Editing an antibody Fv against a putative death-on-curing protein

The starting design was an antibody Fv set against a putative death-on-curing protein from Bacillales, with both its heavy chain (HC) and light chain (LC) gathered around a target helix and the neighboring loops. All structures and outcomes here came from a structural model, so they are plausible predictions that have not been checked by experiment.

Target: MVYYLTAEEIIFLHYTIMEMYDDAEQAGIKFPDKFAWMLERPKTKLFGEEQFPSIIEKACCYYHSIATGHIFHNGNKRTALAVFVTFLDLNGYELTMTNKEAEDFTVYLAEDAKFRGNDCIQHLVRELKDYIRPIQKQKE

Starting design: VH: EVQLEQSGAELMKPGASVKISCKATGYSITDYAIEWIKQRPGHSLEWIGEIDLEFNIIYYNEKVKGKVTFTADASSNTAYMQLSSLTSEDSAVYYCARMNRKDFYWGQGTTLTVSS VL: DIELTQSPATLSVTPGDSVSLSCRASQSVSNSLHWYQQKSHESPRLLIKYASTLVSGIPSRFSGSGSGTDFTLSINSVETEDFGVYFCQQSYLDPWTFGGGTKLDIK

Backbone model:
């Protein structure tokens, strides 16, 4: 069972991130239609078939939509990474990148042409899965 | 030591189906994706697709959708590729491979001959 | 699909010669380009990964260079066991694609 993020949860993450970086005055949704699309993208079905059935594919939908969609007035890259990591964690996965690596990858995602085509989520998944692992329960 | 051991050569008639196996030793196939590659004489190598049991992902090259099905059996540590509705264009050597950022391992290849 | 064009198609050399093989991509693949050697009736053998990283166990006479669209495999002082076909492969975008190969022949 997949835990999808709600609009309220994503907005909370966005404002929290913007406050942490002293950018709260630049916070807020710029394009409400793109925000709505981002919420529904991970649930996309064609002819009754999920287009993004795995947790990683769904996480990459959030990550890609926010990093590239200019959904917020500012802080799109930081918000994208926060939402991505939070969705993975809530669904039993963790990102193994350092903070620096993750920040650099987010810029790469936002800027590189490879992520603008029809198969952009597949390309993103295949690059990121070496850096994602199941959360292991602690053993004594 | 990581090894990928493929099933033996196949001689098939047009219209039939065939299933090629790829048995991994030295690691669990639930930890790394398996890629499938086709090599026809006189043609470039062609990536067929990927099965990834760690993340429950299957990707196919668009050119082979409907022709190829990937499966795997974790208990035998074996991946499979099934080819359906065989034609002479399917005659090739087929490789399984494990290709991540750190390491690349190739199976020995399985020769498929489809004779009219 | 990203097309990889290898040149020359064939090289005929004497053992001891040094050679350079070219692989050109139809668009940037960053450093996600790999070099293989394939001998008759064998699976491909990885020589160089990510443009310039020599694979463990591969002789140091092999080296790779380039980024973006232009890549080179160099073999310093070719030995008789080096004859075969050399392929480049990109892993930047799906579908992963391979070059048509360069055959290295004995003169």
């Amino acid at each position: 069972m997949v835990y999808y993020l709600t609009a309220e949860e994503i907005i909370f993450l966005h404002y929290t991130i913007m406050e942490m970086y002293d950018d709260a005055e630049q916070a807020g949704i710029k394009f409400p239609d793109k925000f709505a699309w981002m919420l529904e993208r991970p649930k996309t079905k064609l002819f009754g078939e999920e287009q993004f059935p795995s947790i990683i594919e769904k996480a990459c939908c959030y990550y890609h939509s926010i990093a590239t969609g200019h959904i917020f007035h500012n802080g799109n890259k930081r918000t994208a990474l926060a939402v991505f990591v939070t969705f993975l964690d809530l669904n039993g996965y963790e990102l193994t990148m350092t903070n620096k690596e993750a920040e650099d990858f987010t810029v790469y995602l936002a800027e590189d042409a490879k992520f603008r085509g029809n198969d952009c989520i597949q390309h993103l998944v295949r690059e990121l899965k070496d850096y994602i692992r199941p959360i292991q329960k602690q053993k004594e | 030591e990581v090894q990928l051991e493929q099933s033996g050569a196949e001689l098939m008639k047009p219209g039939a189906s065939v299933k090629i196996s790829c048995k991994a030793t030295g690691y669990s196939i639930t930890d790394y994706a398996i890629e499938w590659i086709k090599q026809r004489p006189g043609h470039s190598l062609e990536w067929i697709g990927e099965i990834d049991l760690e993340f429950n992902i299957i990707y196919y090259n668009e050119k082979v959708k409907g022709k190829v099905t990937f499966t795997a059996d974790a208990s035998s540590n074996t991946a499979y590729m099934q080819l359906s509705s065989l034609t002479s264009e399917d005659s090739a050597v087929y490789y399984c491979a494990r290709m991540n950022r750190k390491d690349f391992y190739w199976g020995q290849g399985t020769t498929l001959t489809v004779s009219s | 699909d990203i097309e990889l064009t290898q040149s020359p198609a064939t090289l005929s050399v004497t053992p001891g010669d040094s050679v350079s093989l070219s692989c050109r991509a139809s668009q940037s693949v960053s450093n996600s380009l790999h070099w293989y050697q394939q001998k008759s009736h064998e699976s491909p053998r990885l020589l160089i990964k990510y443009a310039s990283t020599l694979v463990s166990g591969i002789p140091s006479r092999f080296s790779g260079s380039g980024s973006g669209t232009d890549f080179t495999l160099s073999i310093n002082s070719v030995e008789t066991e080096d004859f075969g076909v050399y392929f480049c492969q990109q892993s930047y975008l799906d579908p992963w694609t391979f070059g048509g190969g360069t055959k290295l022949d004995i003169k």

Numbering runs sequentially along each chain and follows no antibody scheme. Binder residues are marked HC or LC, and unmarked residues belong to the target.

Arg126 sat at the center of the site, forming salt bridges with HC Glu35, HC Glu50 and LC Asp94 and lying against HC Trp47, HC Tyr59 and LC Trp96. Nearby, Lys129 paired with HC Glu50 and HC Asp52, while HC Phe55 covered Ile56, Tyr93 and Ile132. HC Arg101 reached Asp130 and Tyr131, and LC Tyr92 and LC Leu93 rested on Lys114.

1. LC Asp94→Met was predicted to diminish binding sharply. The aspartate had formed a salt bridge with Arg126 and hydrogen bonds with Gln122 and, through its backbone, His123. The candidate could not be placed on the target with confidence, probably because methionine offers neither the charge nor the strong hydrogen bond acceptors that suit this polar spot.

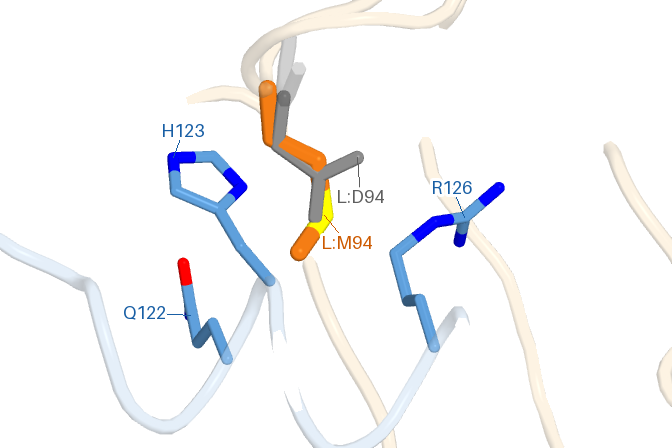
LC Asp94→Met beside Gln122, His123 and Arg126, with the old side chain in gray, the new one in orange and target residues in blue. Throughout, dashed lines are the polar contacts of just the one model drawn; the description keeps to bonds found in a majority of the models.

2. With HC Tyr59→Glu, computed binding went up, and this candidate became the incumbent. The tyrosine had hydrogen bonded to Glu57 and leaned on Gln122 and Arg126, whereas the glutamate only grazed Arg126. However, the Fv shifted, bringing the HC Asp31 backbone to Arg133 and HC Tyr32 against Asp130 and Arg133, at the cost of some other contacts. The gain may have come from that repositioning, since the glutamate itself touched so little.

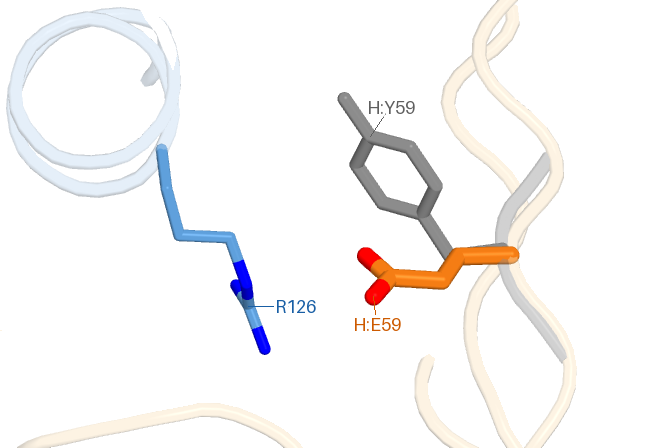
HC Tyr59→Glu near Arg126, with the old binder laid onto the new pose.

3. Pairing HC Glu54→Asn with LC Trp96→Glu reduced predicted binding. HC position 54 traded a salt bridge with Arg133 for a hydrogen bond to the Ile132 backbone. The tryptophan's packing against Arg126 disappeared, its replacement found no steady partner, and HC Glu35 lost its bridge to Arg126 as well. A looser hold on that arginine was a plausible cause, though the two edits were not separated here.

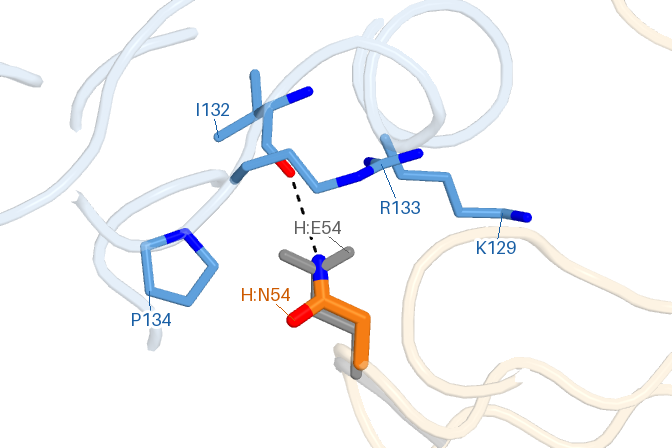
HC Glu54→Asn with Lys129, Ile132, Arg133 and Pro134.

4. The candidate carrying HC Glu35→Gln and LC Ser32→Gly was expected to be a much weaker binder. No reliable pose emerged. Glutamine kept the glutamate's shape but removed the charge that had paired with Arg126, while the serine had only brushed Tyr108. The lost salt bridge was the likelier explanation, although glycine could also have loosened its loop.

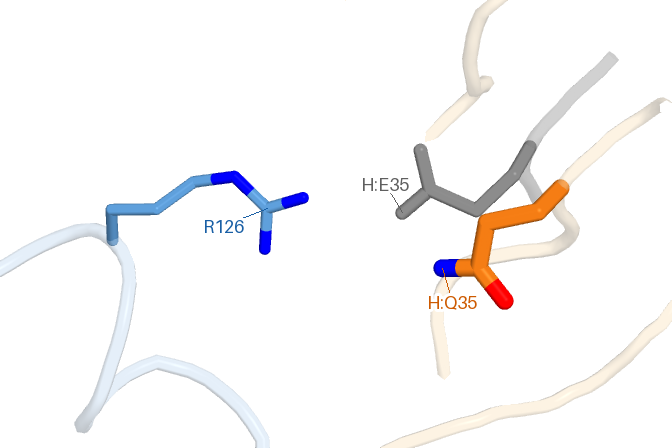
HC Glu35→Gln next to Arg126.

5. After HC Arg101→Pro and LC Tyr92→Asn, computed binding went down steeply. In the incumbent, the arginine had lain against Phe105 and Tyr108, paired with Glu127 and made a backbone hydrogen bond to Tyr131. The tyrosine had held Asp112 and Lys114 through packing and hydrogen bonds. Proline lacks a backbone NH and asparagine lacks the ring's reach, so either edit could explain why the candidate's placement was uncertain.

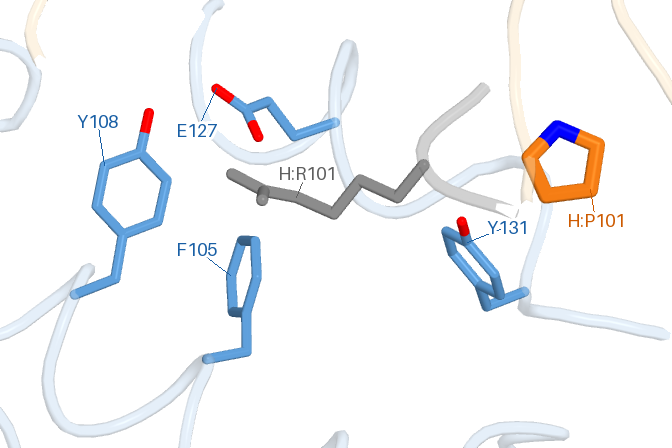
HC Arg101→Pro with Phe105, Tyr108, Glu127 and Tyr131, the candidate laid onto the earlier design's pose.

6. HC Glu54→Asn, HC Phe55→Leu and the reversion HC Glu59→Tyr were together predicted to boost binding, and all three were carried forward. The asparagine again exchanged the Arg133 salt bridge for a bond to the Ile132 backbone. Leucine kept the phenylalanine's contacts with Ile56, Lys129 and Ile132 and regained Tyr93, while the restored tyrosine bonded to Glu57 and spread across Gln122, Val125 and Arg126. As the pose shifted, HC Glu35 picked up Lys129 and HC Trp47 returned to Arg126. No single edit could take the credit.

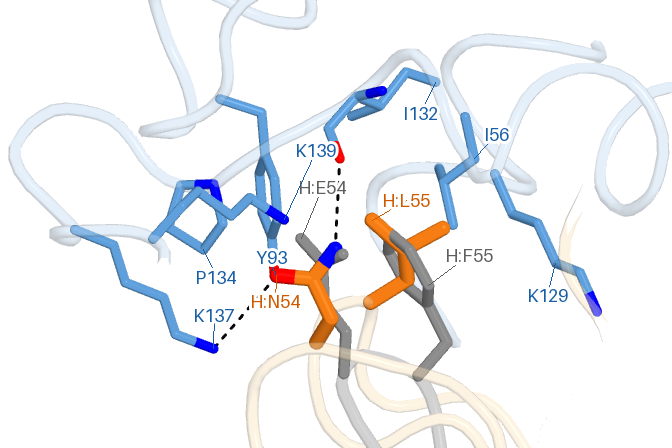
HC Phe55→Leu and HC Glu54→Asn among target residues including Ile56, Tyr93, Lys129 and Ile132.

7. With HC Asn54→Tyr and HC Leu55→Lys, predicted binding was far weaker. The model gave no dependable pose. A bulky ring replaced the small amide that had bonded to the Ile132 backbone, and a positive charge replaced the leucine on a largely hydrophobic patch beside Lys129. Both looked like poor chemical matches.

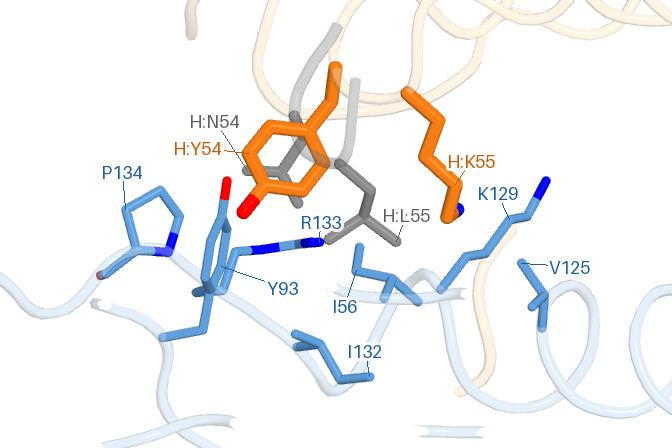
HC Leu55→Lys and HC Asn54→Tyr near Ile56, Tyr93, Lys129, Ile132 and their neighbors.

8. HC Asp31→His, on its own, greatly reduced predicted binding. The aspartate had no stable target contact in the incumbent, yet the histidine version could not be confidently positioned. The contacts did not explain this result.

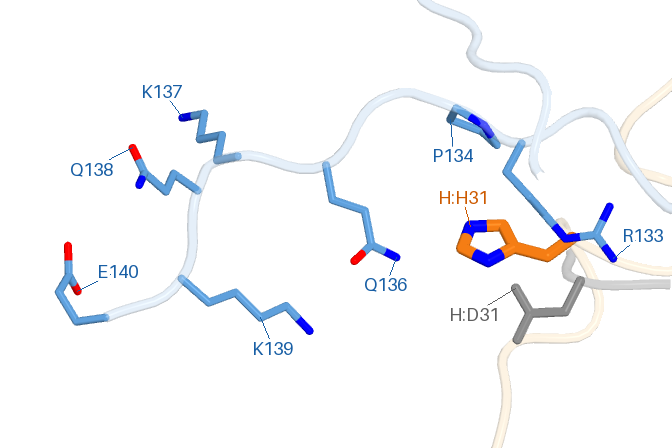
HC Asp31→His with Arg133, Pro134 and the stretch from Gln136 to Glu140.

9. HC Arg101→Asn left predicted binding essentially unchanged, and the incumbent stayed. Asparagine preserved both the backbone hydrogen bond to Asp130 and the hydrogen bond to Tyr131, with its packing moving from Tyr131 to Asp130. In this pose, the position apparently needed neither arginine's length nor its charge.

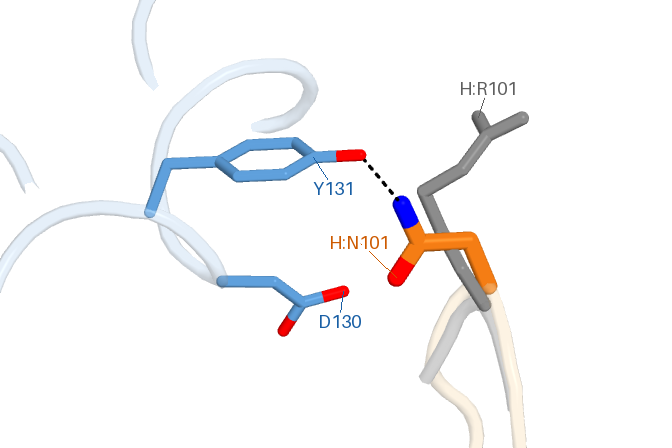
HC Arg101→Asn beside Asp130 and Tyr131.

10. HC Asn56→Asp plus HC Asn100→Thr improved predicted binding, giving a new incumbent. HC position 56 only skimmed Ser54 before and after. At HC position 100, a glancing contact with Asp130 became real packing, perhaps helped by threonine's compact, branched shape. That was the visible difference, but the added negative charge may also have contributed.

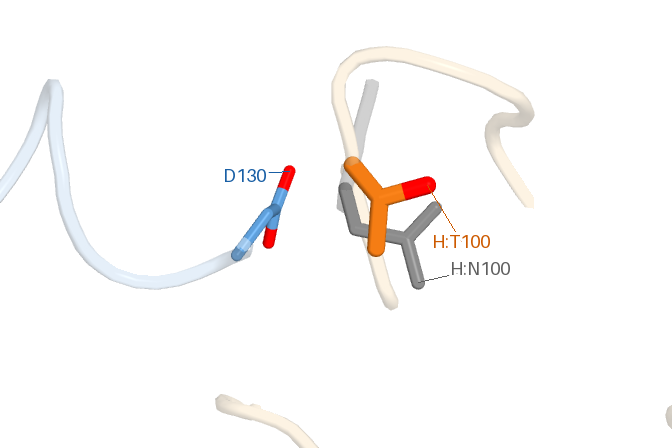
HC Asn100→Thr next to Asp130.

11. Combining HC Thr30→Ser, HC Tyr32→Asn and HC Arg101→Val was predicted to diminish binding severely. HC position 30 lost its backbone hydrogen bond to Lys137, and HC position 32 swapped a faint contact with Glu140 for one with Asp130. Valine kept the backbone bond to Asp130 but gave up Tyr131, having no polar group to offer it. LC Tyr92 also stopped packing against Asp112. The damage may have been shared among these losses.

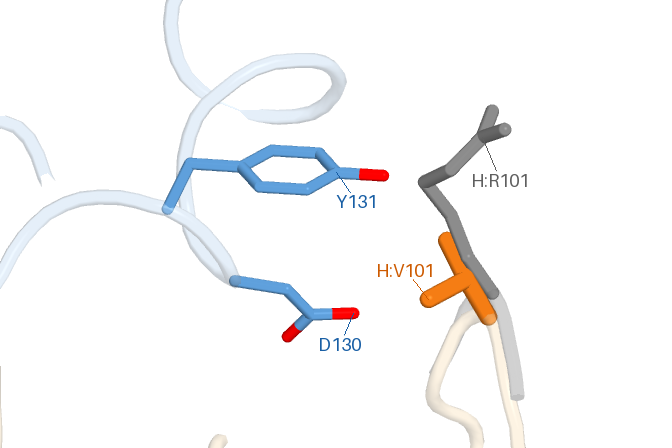
HC Arg101→Val with Asp130 and Tyr131.

12. For HC Arg101→Lys, computed binding held about level, so the edit was not adopted. Lysine retained the backbone bond to Asp130 and the packing against Tyr131, and replaced the hydrogen bond to Tyr131 with a salt bridge to Glu127. It seemed an even trade.

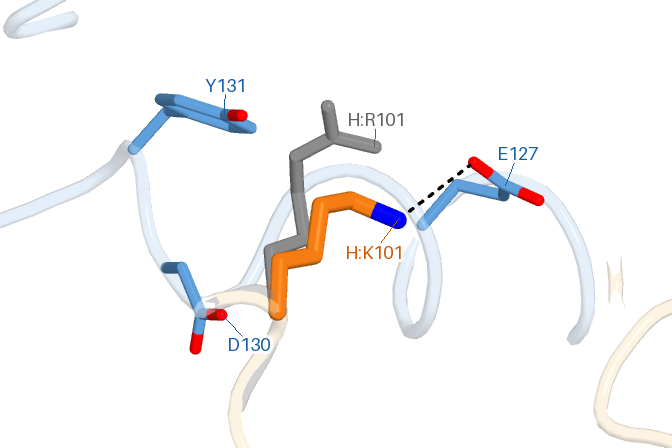
HC Arg101→Lys with Glu127, Asp130 and Tyr131.

13. When HC Arg101→Lys came with LC Trp96→Glu, predicted binding again roughly matched that of the incumbent, which was retained. The lysine behaved as before, and the glutamate formed a salt bridge with Arg126 where the tryptophan had packed. Comparison with candidate 12 suggested that charge could substitute for the ring here. The same glutamate had made no such bridge in candidate 3, so its value appeared to depend on the surrounding design.

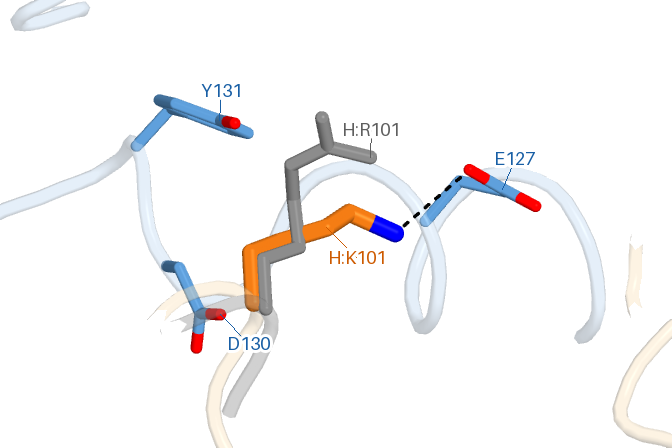
HC Arg101→Lys in this double edit, shown with Glu127, Asp130 and Tyr131.

14. HC Thr100→Arg was expected to make a far weaker binder. Threonine had fitted against Asp130, and with arginine there was no trustworthy pose. Although an arginine might seem a natural partner for that aspartate, it may have been too large for the space or too close to the positive charges of Arg126 and Lys129.

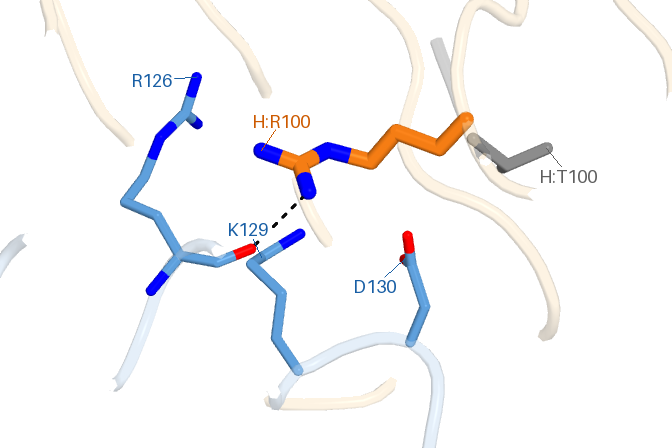
HC Thr100→Arg near Arg126, Lys129 and Asp130.

15. With HC Glu35→Asp and LC Ser91→Gln, computed binding dropped a long way. The aspartate made neither of the glutamate's salt bridges to Arg126 and Lys129, and the glutamine lost the serine's slight touch on Lys114. The pose moved, pulling HC Leu55 off Tyr93 and Ile132. HC Asp52 gained a bridge to Lys129 but ended up near the like charge of Asp130. Read alongside candidate 4, this suggested that HC position 35 needed reach as well as charge, though both candidates carried a second edit.

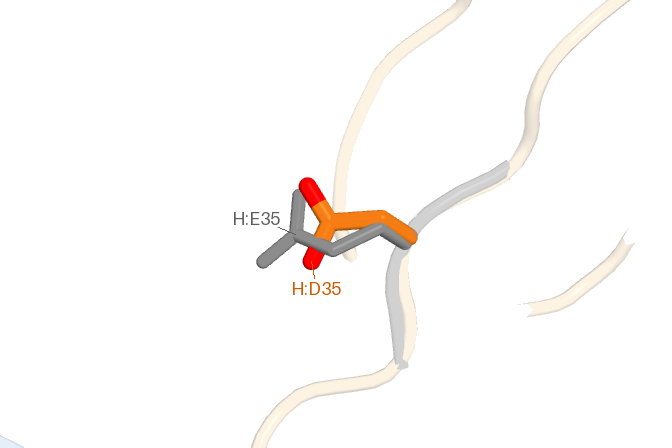
HC Glu35→Asp, with the old binder laid onto the new pose.

16. HC Asp52→Asn together with HC Arg101→Lys gave stronger predicted binding, and both entered the incumbent. The lysine paired with Glu127 and lay against Tyr131, without the arginine's hydrogen bonds. HC position 52 stayed at the fringe of Lys129. Since the lysine alone had been neutral, the asparagine probably made the difference, by itself or in combination. Removing a negative charge near Asp130 could have helped, but the contacts did not establish that.

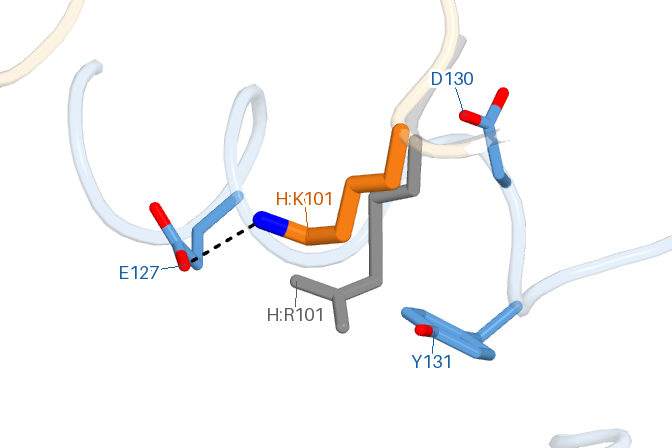
HC Arg101→Lys alongside Glu127, Asp130 and Tyr131.

17. HC Glu50→Thr was predicted to boost binding and was kept. The glutamate had formed salt bridges with Arg126 and Lys129, whereas threonine hydrogen bonded to and packed against Arg126 alone. HC Glu35 also let go of Lys129, and HC Trp47 of Arg126. In return, HC Ile57 moved from Ser54 onto Glu57 and Val125, and the HC Met99 backbone bonded to Lys129. Burying a charge costs its interactions with water, so with other acids already on Arg126, a small neutral partner may have been the better bargain.

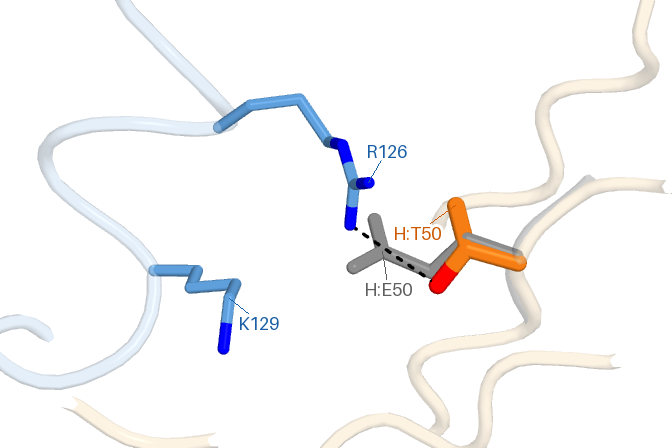
HC Glu50→Thr with Arg126 and Lys129.

Candidate 17 was the best design overall, with predicted binding far stronger than at the start. It carried HC Glu50→Thr, HC Asp52→Asn, HC Glu54→Asn, HC Phe55→Leu, HC Asn56→Asp, HC Asn100→Thr and HC Arg101→Lys, and its interface was modelled with confidence.

Final design: VH: EVQLEQSGAELMKPGASVKISCKATGYSITDYAIEWIKQRPGHSLEWIGTINLNLDIIYYNEKVKGKVTFTADASSNTAYMQLSSLTSEDSAVYYCARMTKKDFYWGQGTTLTVSS VL: DIELTQSPATLSVTPGDSVSLSCRASQSVSNSLHWYQQKSHESPRLLIKYASTLVSGIPSRFSGSGSGTDFTLSINSVETEDFGVYFCQQSYLDPWTFGGGTKLDIK

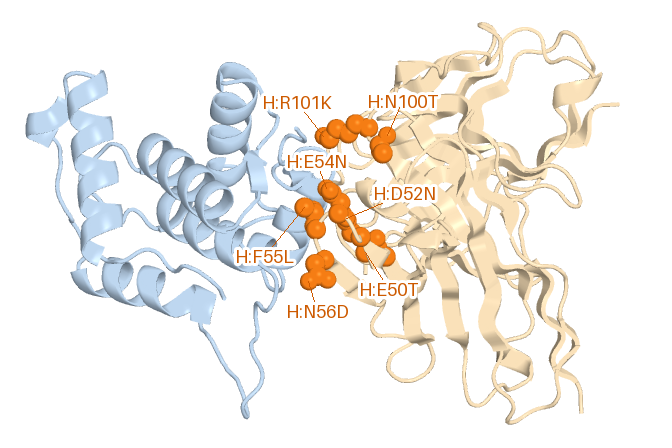
The final complex, with the target in pale blue, the binder in pale orange and side chains that differ from the start as orange spheres.

Against this target, the predictions favored surrounding Arg126 with acids at HC Glu35 and LC Asp94, a small polar residue at HC Thr50, and packing from HC Tyr59 and LC Trp96, although glutamate could replace either ring in some settings. Beside that core, they favored hydrophobic HC Leu55 on the Ile56, Tyr93 and Ile132 patch, neutral amides at HC positions 52 and 54, and compact HC Thr100 against Asp130. HC position 101 accepted lysine, arginine or asparagine, polar side chains able to engage Glu127 or Tyr131, while LC Tyr92 and LC Leu93 covered the flank around Lys114.

The clearest edits to avoid were LC Asp94→Met, HC Thr100→Arg and HC Asp31→His, each strongly disfavored alone. With less certainty, because they came in combinations, the predictions also argued against shortening or neutralizing HC Glu35, adding bulk at HC position 54 or charge at HC position 55, shrinking LC Tyr92, and placing proline or valine at HC position 101.